# Fitting a nanobody to a surface of mixed polarity

A surface that mixes hydrocarbon, charge and exposed backbone poses a chemical problem. A binder must cover the nonpolar parts closely while replacing the hydrogen bonds that polar groups lose when water is displaced. Here that surface belongs to a cytosolic protein from Planococcaceae, possibly a single domain of it, and the binder is a nanobody. All structures are computed, and every outcome is an assessment of a predicted interface rather than a measurement.

Target: MKLINWSYAKRYNIKATFDEFPHVVVLFRQIGGYYFIYSMKGLTPEHVPGRREYVQMEYLLNKELGQLDAYLRRKSR

Starting nanobody: QVQLVESGGGLVQAGGSLTLSCVASGRTSSILAMGWFRQAPGKEREFVAAIRLKDGSTNYADSVKGRFTISRDDAKNTVYLQMNSLKPEETAVYYCAALVPFRYGFGPLLSWYWGQGTQVTVSS

Folding the sequences together gives this model.
């Protein structure tokens, strides 16, 4: 899975897209200096992520934004 | 909690027809869509067809359009997959699936919940 694009949205939210889920826009919310999936738009039956893919999406975005260490410390708890 | 039970699999000759059934039980009120996926030996699971339970709208994989039809019986919490003009390459385990909410992050998000599968074998 690759992070294709991301951009800031209102109130420090982020929109991101991933290569394995075309047409799906993943919405992230910042809490505690790192980002969590908040919502998704453009889901189709053939392109619905499972738990593993959601975890990977969070990993990729937090890595891209330099928040990976903080994010991983939170996940390991 | 949702449970899915597939039936109707078996052996059929190429060009033949087969109807799969899937009965949903448990907390079925949370299901937003039902559908079918298939997995051939050595391949990844692929989407076949889905139906939204709210409005009955359908989606099909391009490879099955015009030959497969998904339908439902709301009174029985059952979906059907009518498969016509079957090809040997459609030999696979067919999985019923239910699209349900699950909690992740600030959820709810959506994910497919899977049945155990039923074998379909298309002989040449």
């Amino acid at each position: 899975m690759k992070l294709i694009n991301w951009s800031y949205a209102k109130r420090y939210n982020i929109k991101a897209t991933f290569d394995e889920f075309p047409h799906v826009v993943v919405l992230f919310r910042q809490i505690g200096g790192y980002y969590f999936i908040y919502s998704m738009k453009g889901l189709t039956p053939e392109h619905v992520p499972g738990r593993r893919e959601y975890v990977q999406m969070e990993y990729l975005l937090n890595k891209e934004l330099g928040q990976l260490d903080a994010y991983l410390r939170r996940k390991s708890r | 909690q949702v449970q899915l039970v597939e039936s109707g699999g078996g052996l059929v000759q190429a060009g033949g027809s087969l109807t799969l059934s899937c009965v949903a039980s448990g907390r079925t009120s949370s299901i937003l869509a039902m559908g079918w996926f298939r997995q051939a030996p050595g391949k990844e699971r692929e989407f076949v067809a889905a139906i939204r339970l709210k409005d009955g709208s359908t989606n099909y994989a391009d490879s099955v359009k015009g030959r497969f039809t998904i339908s439902r019986d709301d009174a029985k919490n059952t979906v059907y997959l009518q498969m016509n003009s079957l090809k040997p390459e459609e030999t696979a385990v067919y999985y019923c699936a239910a699209l349900v909410p699950f909690r992740y992050g600030f959820g709810p998000l959506l994910s497919w919940y899977w049945g155990q599968g039923t074998q379909v074998t298309v002989s040449s």

Numbering runs sequentially along each chain, without an antibody scheme. The site spans the target's strands (I31, F36, I37, Y38), a loop (L43, P45, E46, V48, P49) and helical residues (R51, Y54, E58). The nanobody meets it mostly through CDR3, while framework F47 and CDR2 residues A50 and N59 gather around the target's P45.

Each step mutates the baseline, the best design so far, beginning with the starting nanobody. All mutations are in the binder.

## Step 1: A50W

For the A50W variant, the predicted strength of binding persists. This CDR2 alanine rests against the target's P45, and tryptophan does the same. The much larger side chain is accommodated but finds no new partner, so the baseline keeps A50.

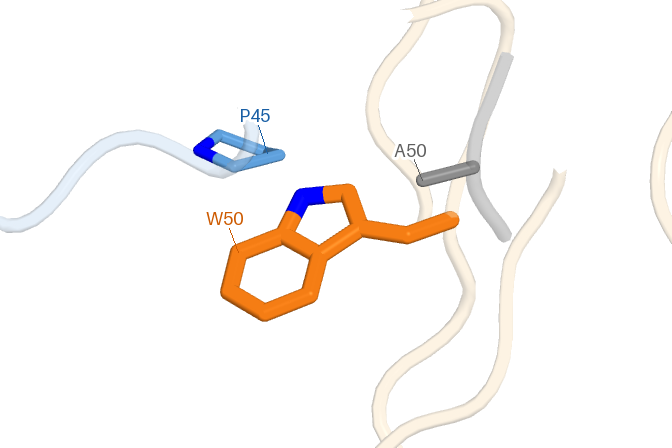
A50W beside the target's P45, with the old side chain in gray, the new one in orange and target residues in blue. The close-ups each come from a single predicted structure, whose polar contacts are dashed; the text follows the consensus of the predictions, so the two can differ.

## Step 2: F102L

The F102L variant is predicted to bind as strongly as the baseline. In CDR3, leucine takes over the ring's contacts with the target's R51 and Y54, and the backbone of binder R103 gains a hydrogen bond to R51. An aromatic ring appears dispensable here, but with no overall gain, F102 stays.

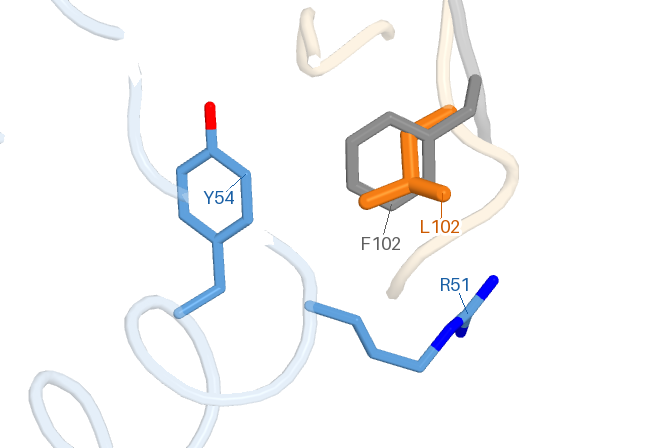
F102L with the target's R51 and Y54.

## Step 3: W112I

With W112I, the modelled association with the target seems to deteriorate. The CDR3 tryptophan lies against the target's P45 and V48 and hydrogen-bonds to the P45 backbone, whereas the variant cannot be placed reliably. Isoleucine has neither a broad face nor a side-chain donor, and either loss could matter. W112 is retained.

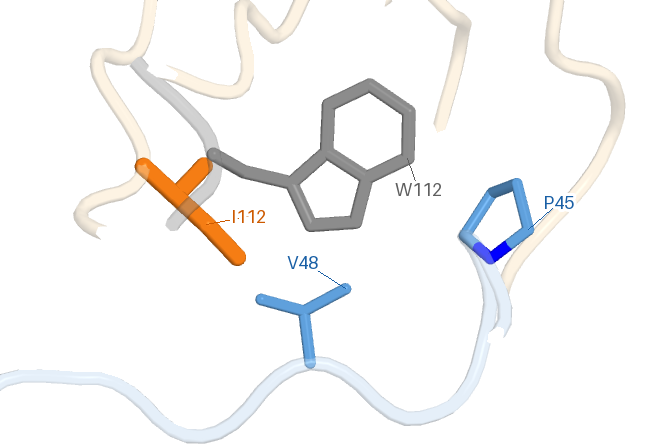
W112I with the target's P45 and V48.

## Step 4: G105H

With G105H, the predicted complex seems more tightly bound. Glycine at this CDR3 position makes no lasting contact, while histidine reaches the target's F36. Meeting that aromatic surface plausibly outweighs a loss next door, where binder Y104 gives up its contacts with the target's Y54 and V55. H105 joins the baseline.

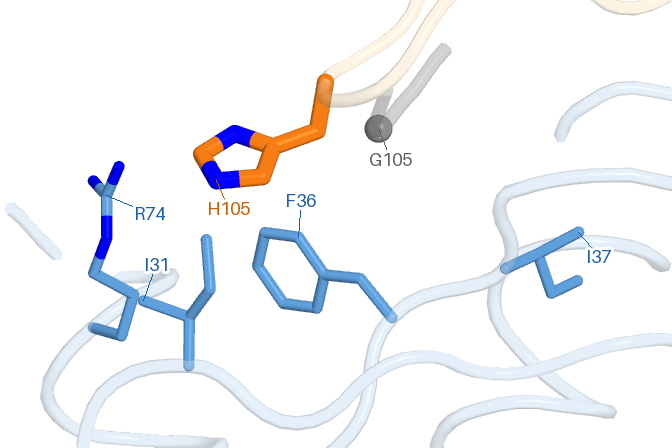
G105H with the target's I31, F36, I37 and R74.

## Step 5: Y104N

For the Y104N variant, the predicted strength of binding shrinks sharply. The CDR3 tyrosine lies along the target's E58 and hydrogen-bonds to it. The shorter asparagine bonds instead to the backbone of target I37, and binder A50 loses touch with P45. In this loop, the new bond apparently cannot replace the hold on E58. Y104 stays.

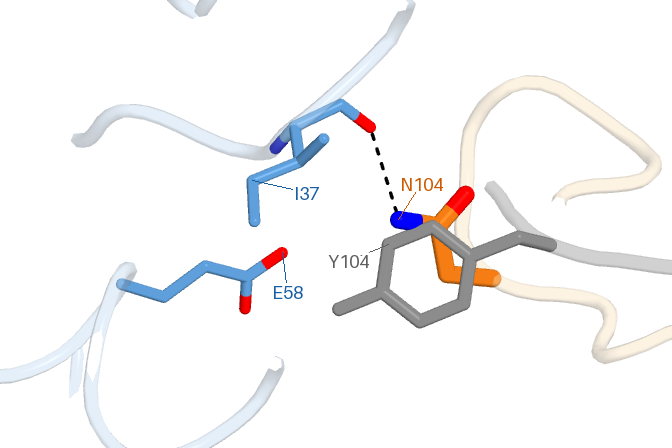
Y104N with the target's I37 and E58.

## Step 6: H105Y, F106G and L109I

The variant carrying H105Y, F106G and L109I is predicted to bind far less strongly than the baseline. Before these CDR3 changes, H105 touches the target's F36, F106 covers R29, I31, F36 and Y38, and L109 meets I37 and Y54. Afterwards no dependable binding geometry emerges. Enlarging one ring, deleting another and moving a branch point could each contribute. None is kept.

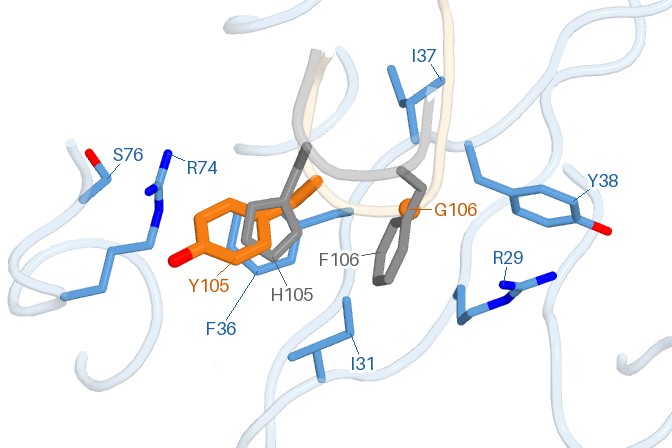
F106G and H105Y with the target's R29, I31, F36, I37, Y38, R74 and S76.

## Step 7: S111E

With S111E, the computed association seems to improve. In the baseline, this CDR3 serine only grazes the target from V48 to R51. Glutamate is longer and negatively charged, and it forms a salt bridge with the target's R51, the likely source of the gain. E111 is carried forward.

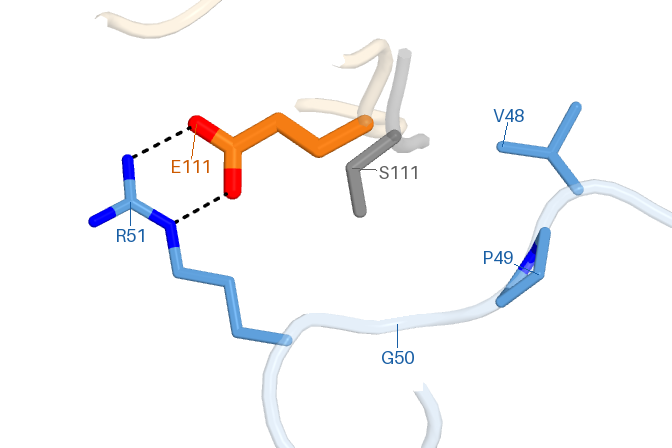
S111E with the target's V48, P49, G50 and R51.

## Step 8: W112Y

With W112Y, the modelled complex seems just as tightly bound. Tyrosine preserves the hydrogen bond to the target's P45 backbone and the contact with V48, though it no longer lies against P45 itself. Unlike isoleucine, it offers both a ring and a donor, which may be why it suffices. The baseline is unchanged.

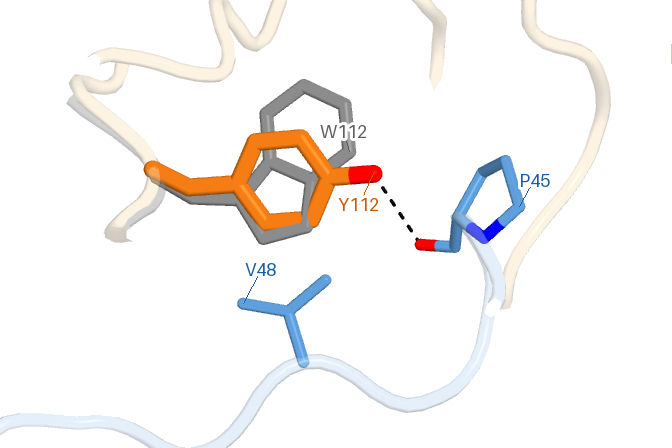
W112Y with the target's P45 and V48.

## Step 9: G107A

For the G107A variant, the expected strength of binding persists. The added methyl gives this CDR3 position a contact with the target's Y38, where glycine had no steady partner. Binder Y104 regains the target's Y54 and V55, and L110 reaches L43, but F106 loses R29 and Y38. Gains and losses appear to cancel, and G107 stays.

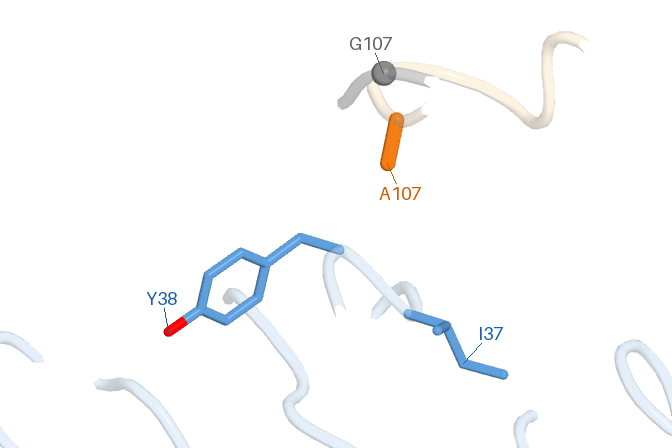
G107A with the target's I37 and Y38.

## Step 10: Y104N

Tried again with E111 in place, Y104N is predicted to bind much less strongly than the baseline. Once more, tyrosine's contact and hydrogen bond with the target's E58 give way to a bond with the I37 backbone. The added salt bridge does not rescue that exchange, and the mutation is dropped.

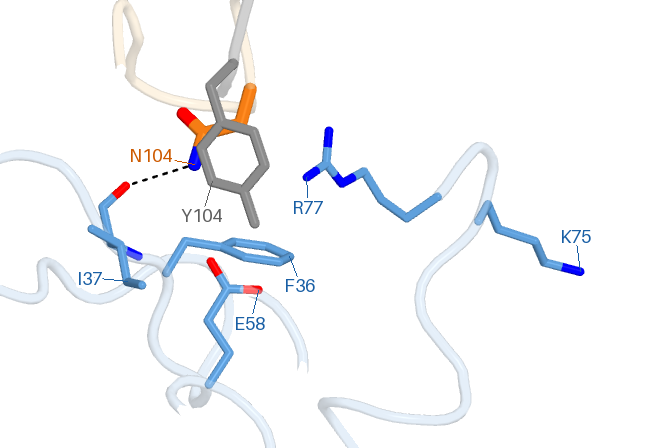
Y104N with the target's F36, I37, E58, K75 and R77.

## Step 11: F102I

With F102I, the predicted association seems to deteriorate markedly. Isoleucine still touches the target's R51 and Y54, but binder E111 trades its salt bridge with R51 for a hydrogen bond to that residue's backbone. Isoleucine branches closer to the main chain than phenylalanine or leucine, which may disturb the arrangement around R51. Leucine was tested before E111 arrived, however, so the comparison is imperfect. F102 stays.

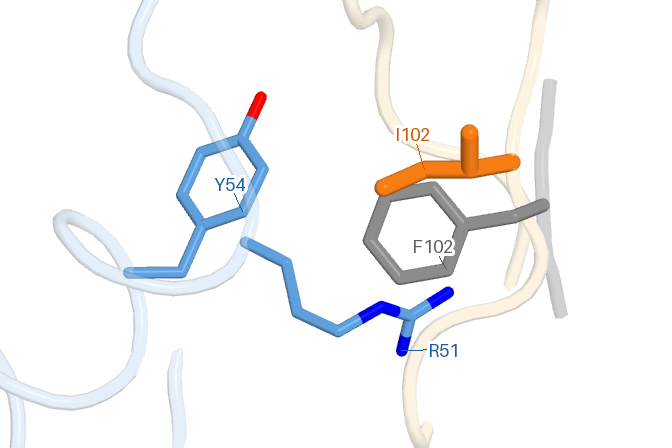
F102I with the target's R51 and Y54.

## Step 12: R103P and W112Y

With R103P and W112Y together, the computed complex seems more tightly bound. Neither arginine nor proline at CDR3 position 103 holds a steady target contact. Y112 reproduces tryptophan's contacts with the target's P45 and V48, including the backbone hydrogen bond.

Because W112Y alone was neutral on this same baseline, the difference points to proline, at least alongside Y112. It may restrict the loop to a useful shape, though the contacts do not establish that. Both mutations enter the baseline.

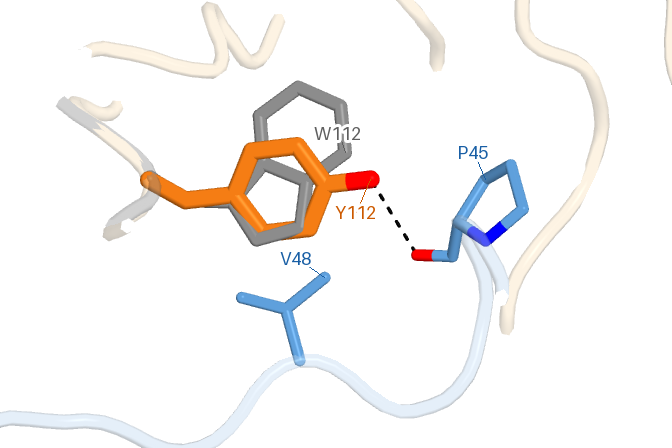
W112Y with the target's P45 and V48.

## Step 13: L99Y, F102D and Y104M

For the variant with L99Y, F102D and Y104M, the predicted strength of binding shrinks greatly. These CDR3 residues had met the target's V48, its R51 and Y54, and its E58, respectively, and the new complex has no trustworthy arrangement. Tyrosine adds bulk, aspartate puts charge in place of a nonpolar ring, and methionine lacks the hydroxyl that can bond to E58. Their effects cannot be separated, and all are discarded.

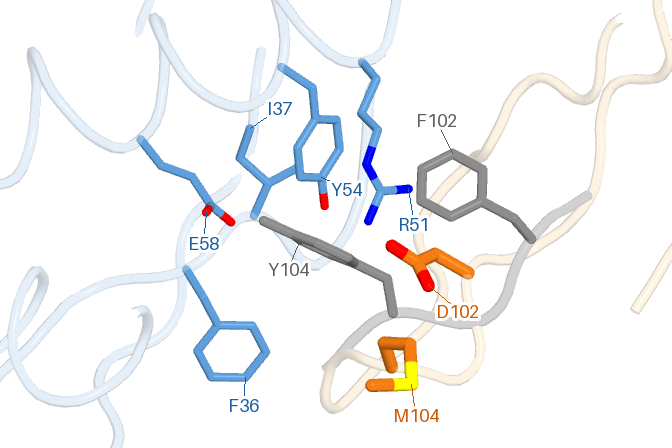
Y104M and F102D with the target's F36, I37, R51, Y54 and E58.

## Step 14: Y104N, F106G and G107A

The variant combining Y104N, F106G and G107A is predicted to bind more strongly than the baseline. N104 now hydrogen-bonds to both the target's I37 backbone and E58, the partner it missed before. G106 surrenders phenylalanine's contacts with the target's R29, I31, F36 and Y38, while A107 picks up Y38. Elsewhere, binder L110 gains the target's L43, and Y112 keeps its bond to P45 but no longer rests against it.

Removing the ring at 106 may let the loop settle where asparagine reaches both partners, and P103 is also new since the earlier Y104N attempts. No single mutation can take the credit. All three are carried forward, showing that a substitution's value can depend on its neighbors.

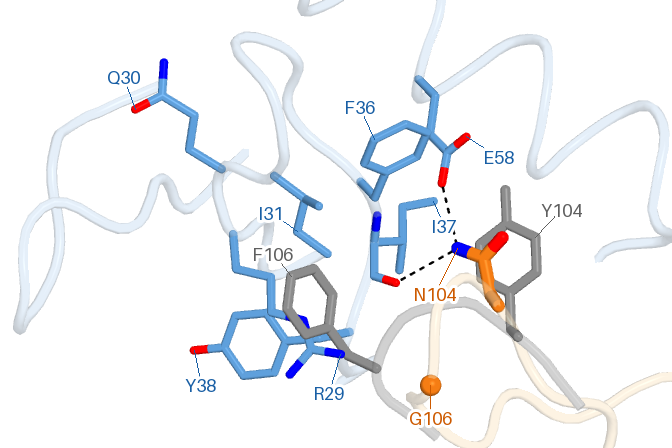
Y104N and F106G with the target's R29, Q30, I31, F36, I37, Y38 and E58.

## Step 15: Y112D

With Y112D, the modelled association seems to deteriorate severely. Tyrosine had bonded to the target's P45 backbone and covered V48, and the variant's position on the target is uncertain. Aspartate is short, charged and normally unable to donate a hydrogen bond, a likely mismatch for a backbone carbonyl beside a valine. Y112 remains.

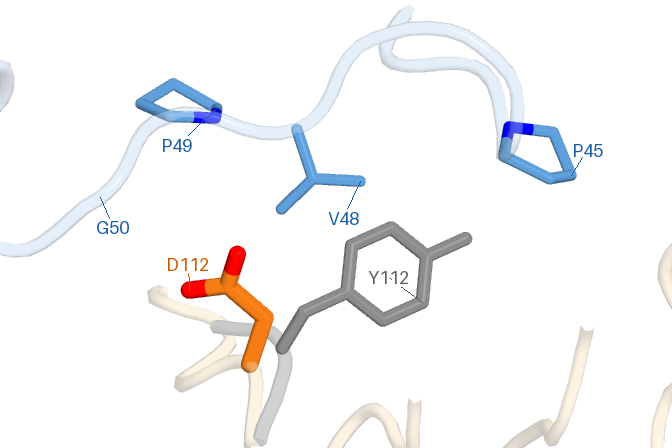
Y112D, laid onto the earlier design's pose, with the target's P45, V48, P49 and G50.

## Step 16: L99F

With L99F, the predicted complex seems far more loosely bound. Leucine near the start of CDR3 touches the target's V48, but with phenylalanine no reliable placement is found. Both residues are nonpolar, so the larger, rigid ring is probably a poor steric fit. L99 stays.

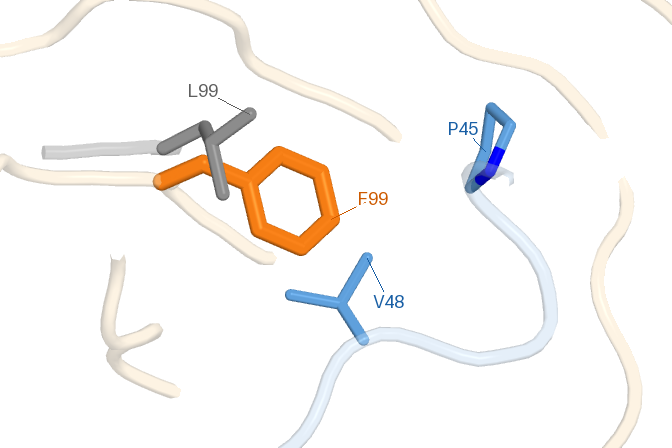
L99F with the target's P45 and V48.

## Step 17: L99I, L109P and Y112F

For the variant with L99I, L109P and Y112F, the computed strength of binding shrinks steeply, and its geometry is unresolved. In the baseline, L99 and Y112 share the target's V48, while L109 spans I37, Y38 and Y54. Isoleucine changes the branching, proline constrains the backbone, and phenylalanine removes the hydroxyl that bonds to the target's P45. Any of these could be responsible, and none is adopted.

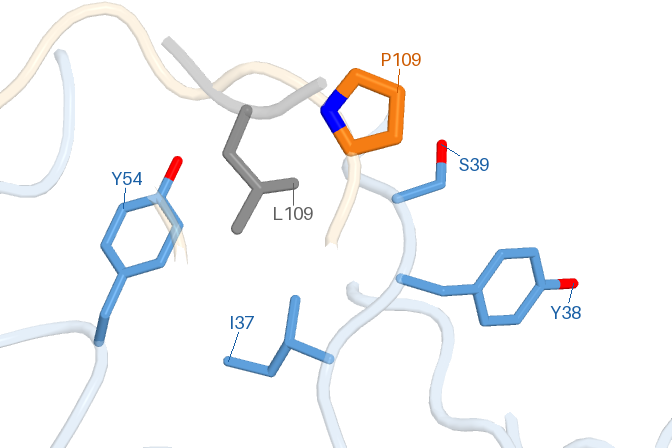
L109P with the target's I37, Y38, S39 and Y54.

## Step 18: G106V, L109F and Y112N

The variant carrying G106V, L109F and Y112N is expected to bind much less strongly than the baseline, and its contacts cannot be assigned with confidence. G106 has no steady target partner, but valine could restrict the loop there. Phenylalanine may crowd the space L109 fills by the target's I37, Y38 and Y54, and asparagine may be too short to replace Y112 at P45 and V48. The baseline stands.

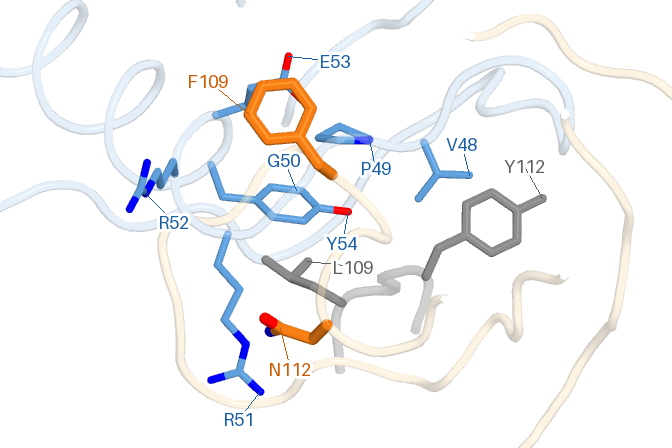
L109F and Y112N, laid onto the earlier design's pose, with the target's V48, P49, G50, R51, R52, E53 and Y54.

## Step 19: N104V, L109N and L110M

With N104V, L109N and L110M, the predicted association seems to deteriorate drastically, leaving no well-defined complex. Valine cannot make N104's side-chain hydrogen bonds to the target's I37 and E58. Asparagine brings a polar amide to L109's largely nonpolar surroundings. Methionine reshapes L110, which touches the target's L43 and bonds through its backbone to Y54. The cause is not isolated, and all three are set aside.

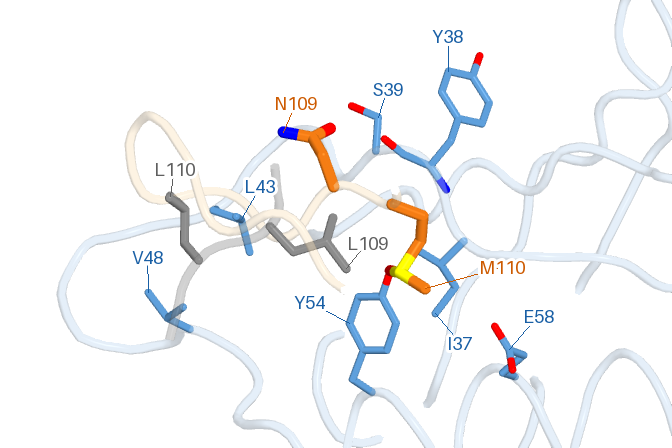
L109N and L110M with the target's I37, Y38, S39, L43, V48, Y54 and E58.

## The resulting design

The best design is the one from step 14, carrying R103P, Y104N, G105H, F106G, G107A, S111E and W112Y, all in CDR3. Its interface is modelled with confidence, and it is predicted to bind far better than the starting nanobody.

Final nanobody: QVQLVESGGGLVQAGGSLTLSCVASGRTSSILAMGWFRQAPGKEREFVAAIRLKDGSTNYADSVKGRFTISRDDAKNTVYLQMNSLKPEETAVYYCAALVPFPNHGAPLLEYYWGQGTQVTVSS

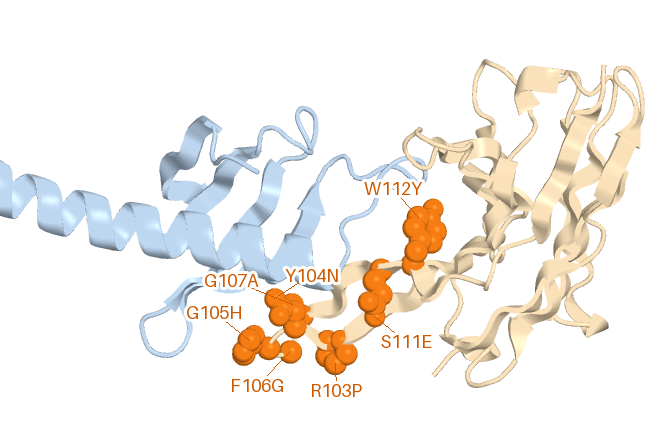
The whole final complex, with the target in pale blue, the binder in pale orange and side chains that differ from the start as orange spheres.

## What this target wants from a binder

At the target's loop, the predictions favor close nonpolar cover: binder F47 and N59 against P45, L99 against V48, and L110 against L43. Binder position 112 does best with an aromatic hydrogen-bond donor, tyrosine or tryptophan, that reaches the P45 backbone while covering V48.

At the helical part of the site, they favor glutamate at binder position 111 to pair with the target's R51, and phenylalanine at 102 against R51 and Y54, with leucine tolerated in the starting context. Position 104 should hydrogen-bond to the target's E58. Tyrosine does so, while asparagine succeeds only in the loop containing P103, G106 and A107, where it also reaches the I37 backbone.

Along the strands, the favored arrangement puts binder H105 against the target's F36, A107 against Y38, and L109 across I37 and Y38 to the helical Y54. Every variant replacing L109 fares badly, though always with other mutations present.

The predictions argue against a ring at binder position 99, isoleucine at 102, isoleucine or aspartate at 112, and Y104N without the accompanying loop changes. Extra bulk at 50 brings no predicted benefit. Overall, they favor side chains that fit closely, in a loop that brings each polar group to its partner.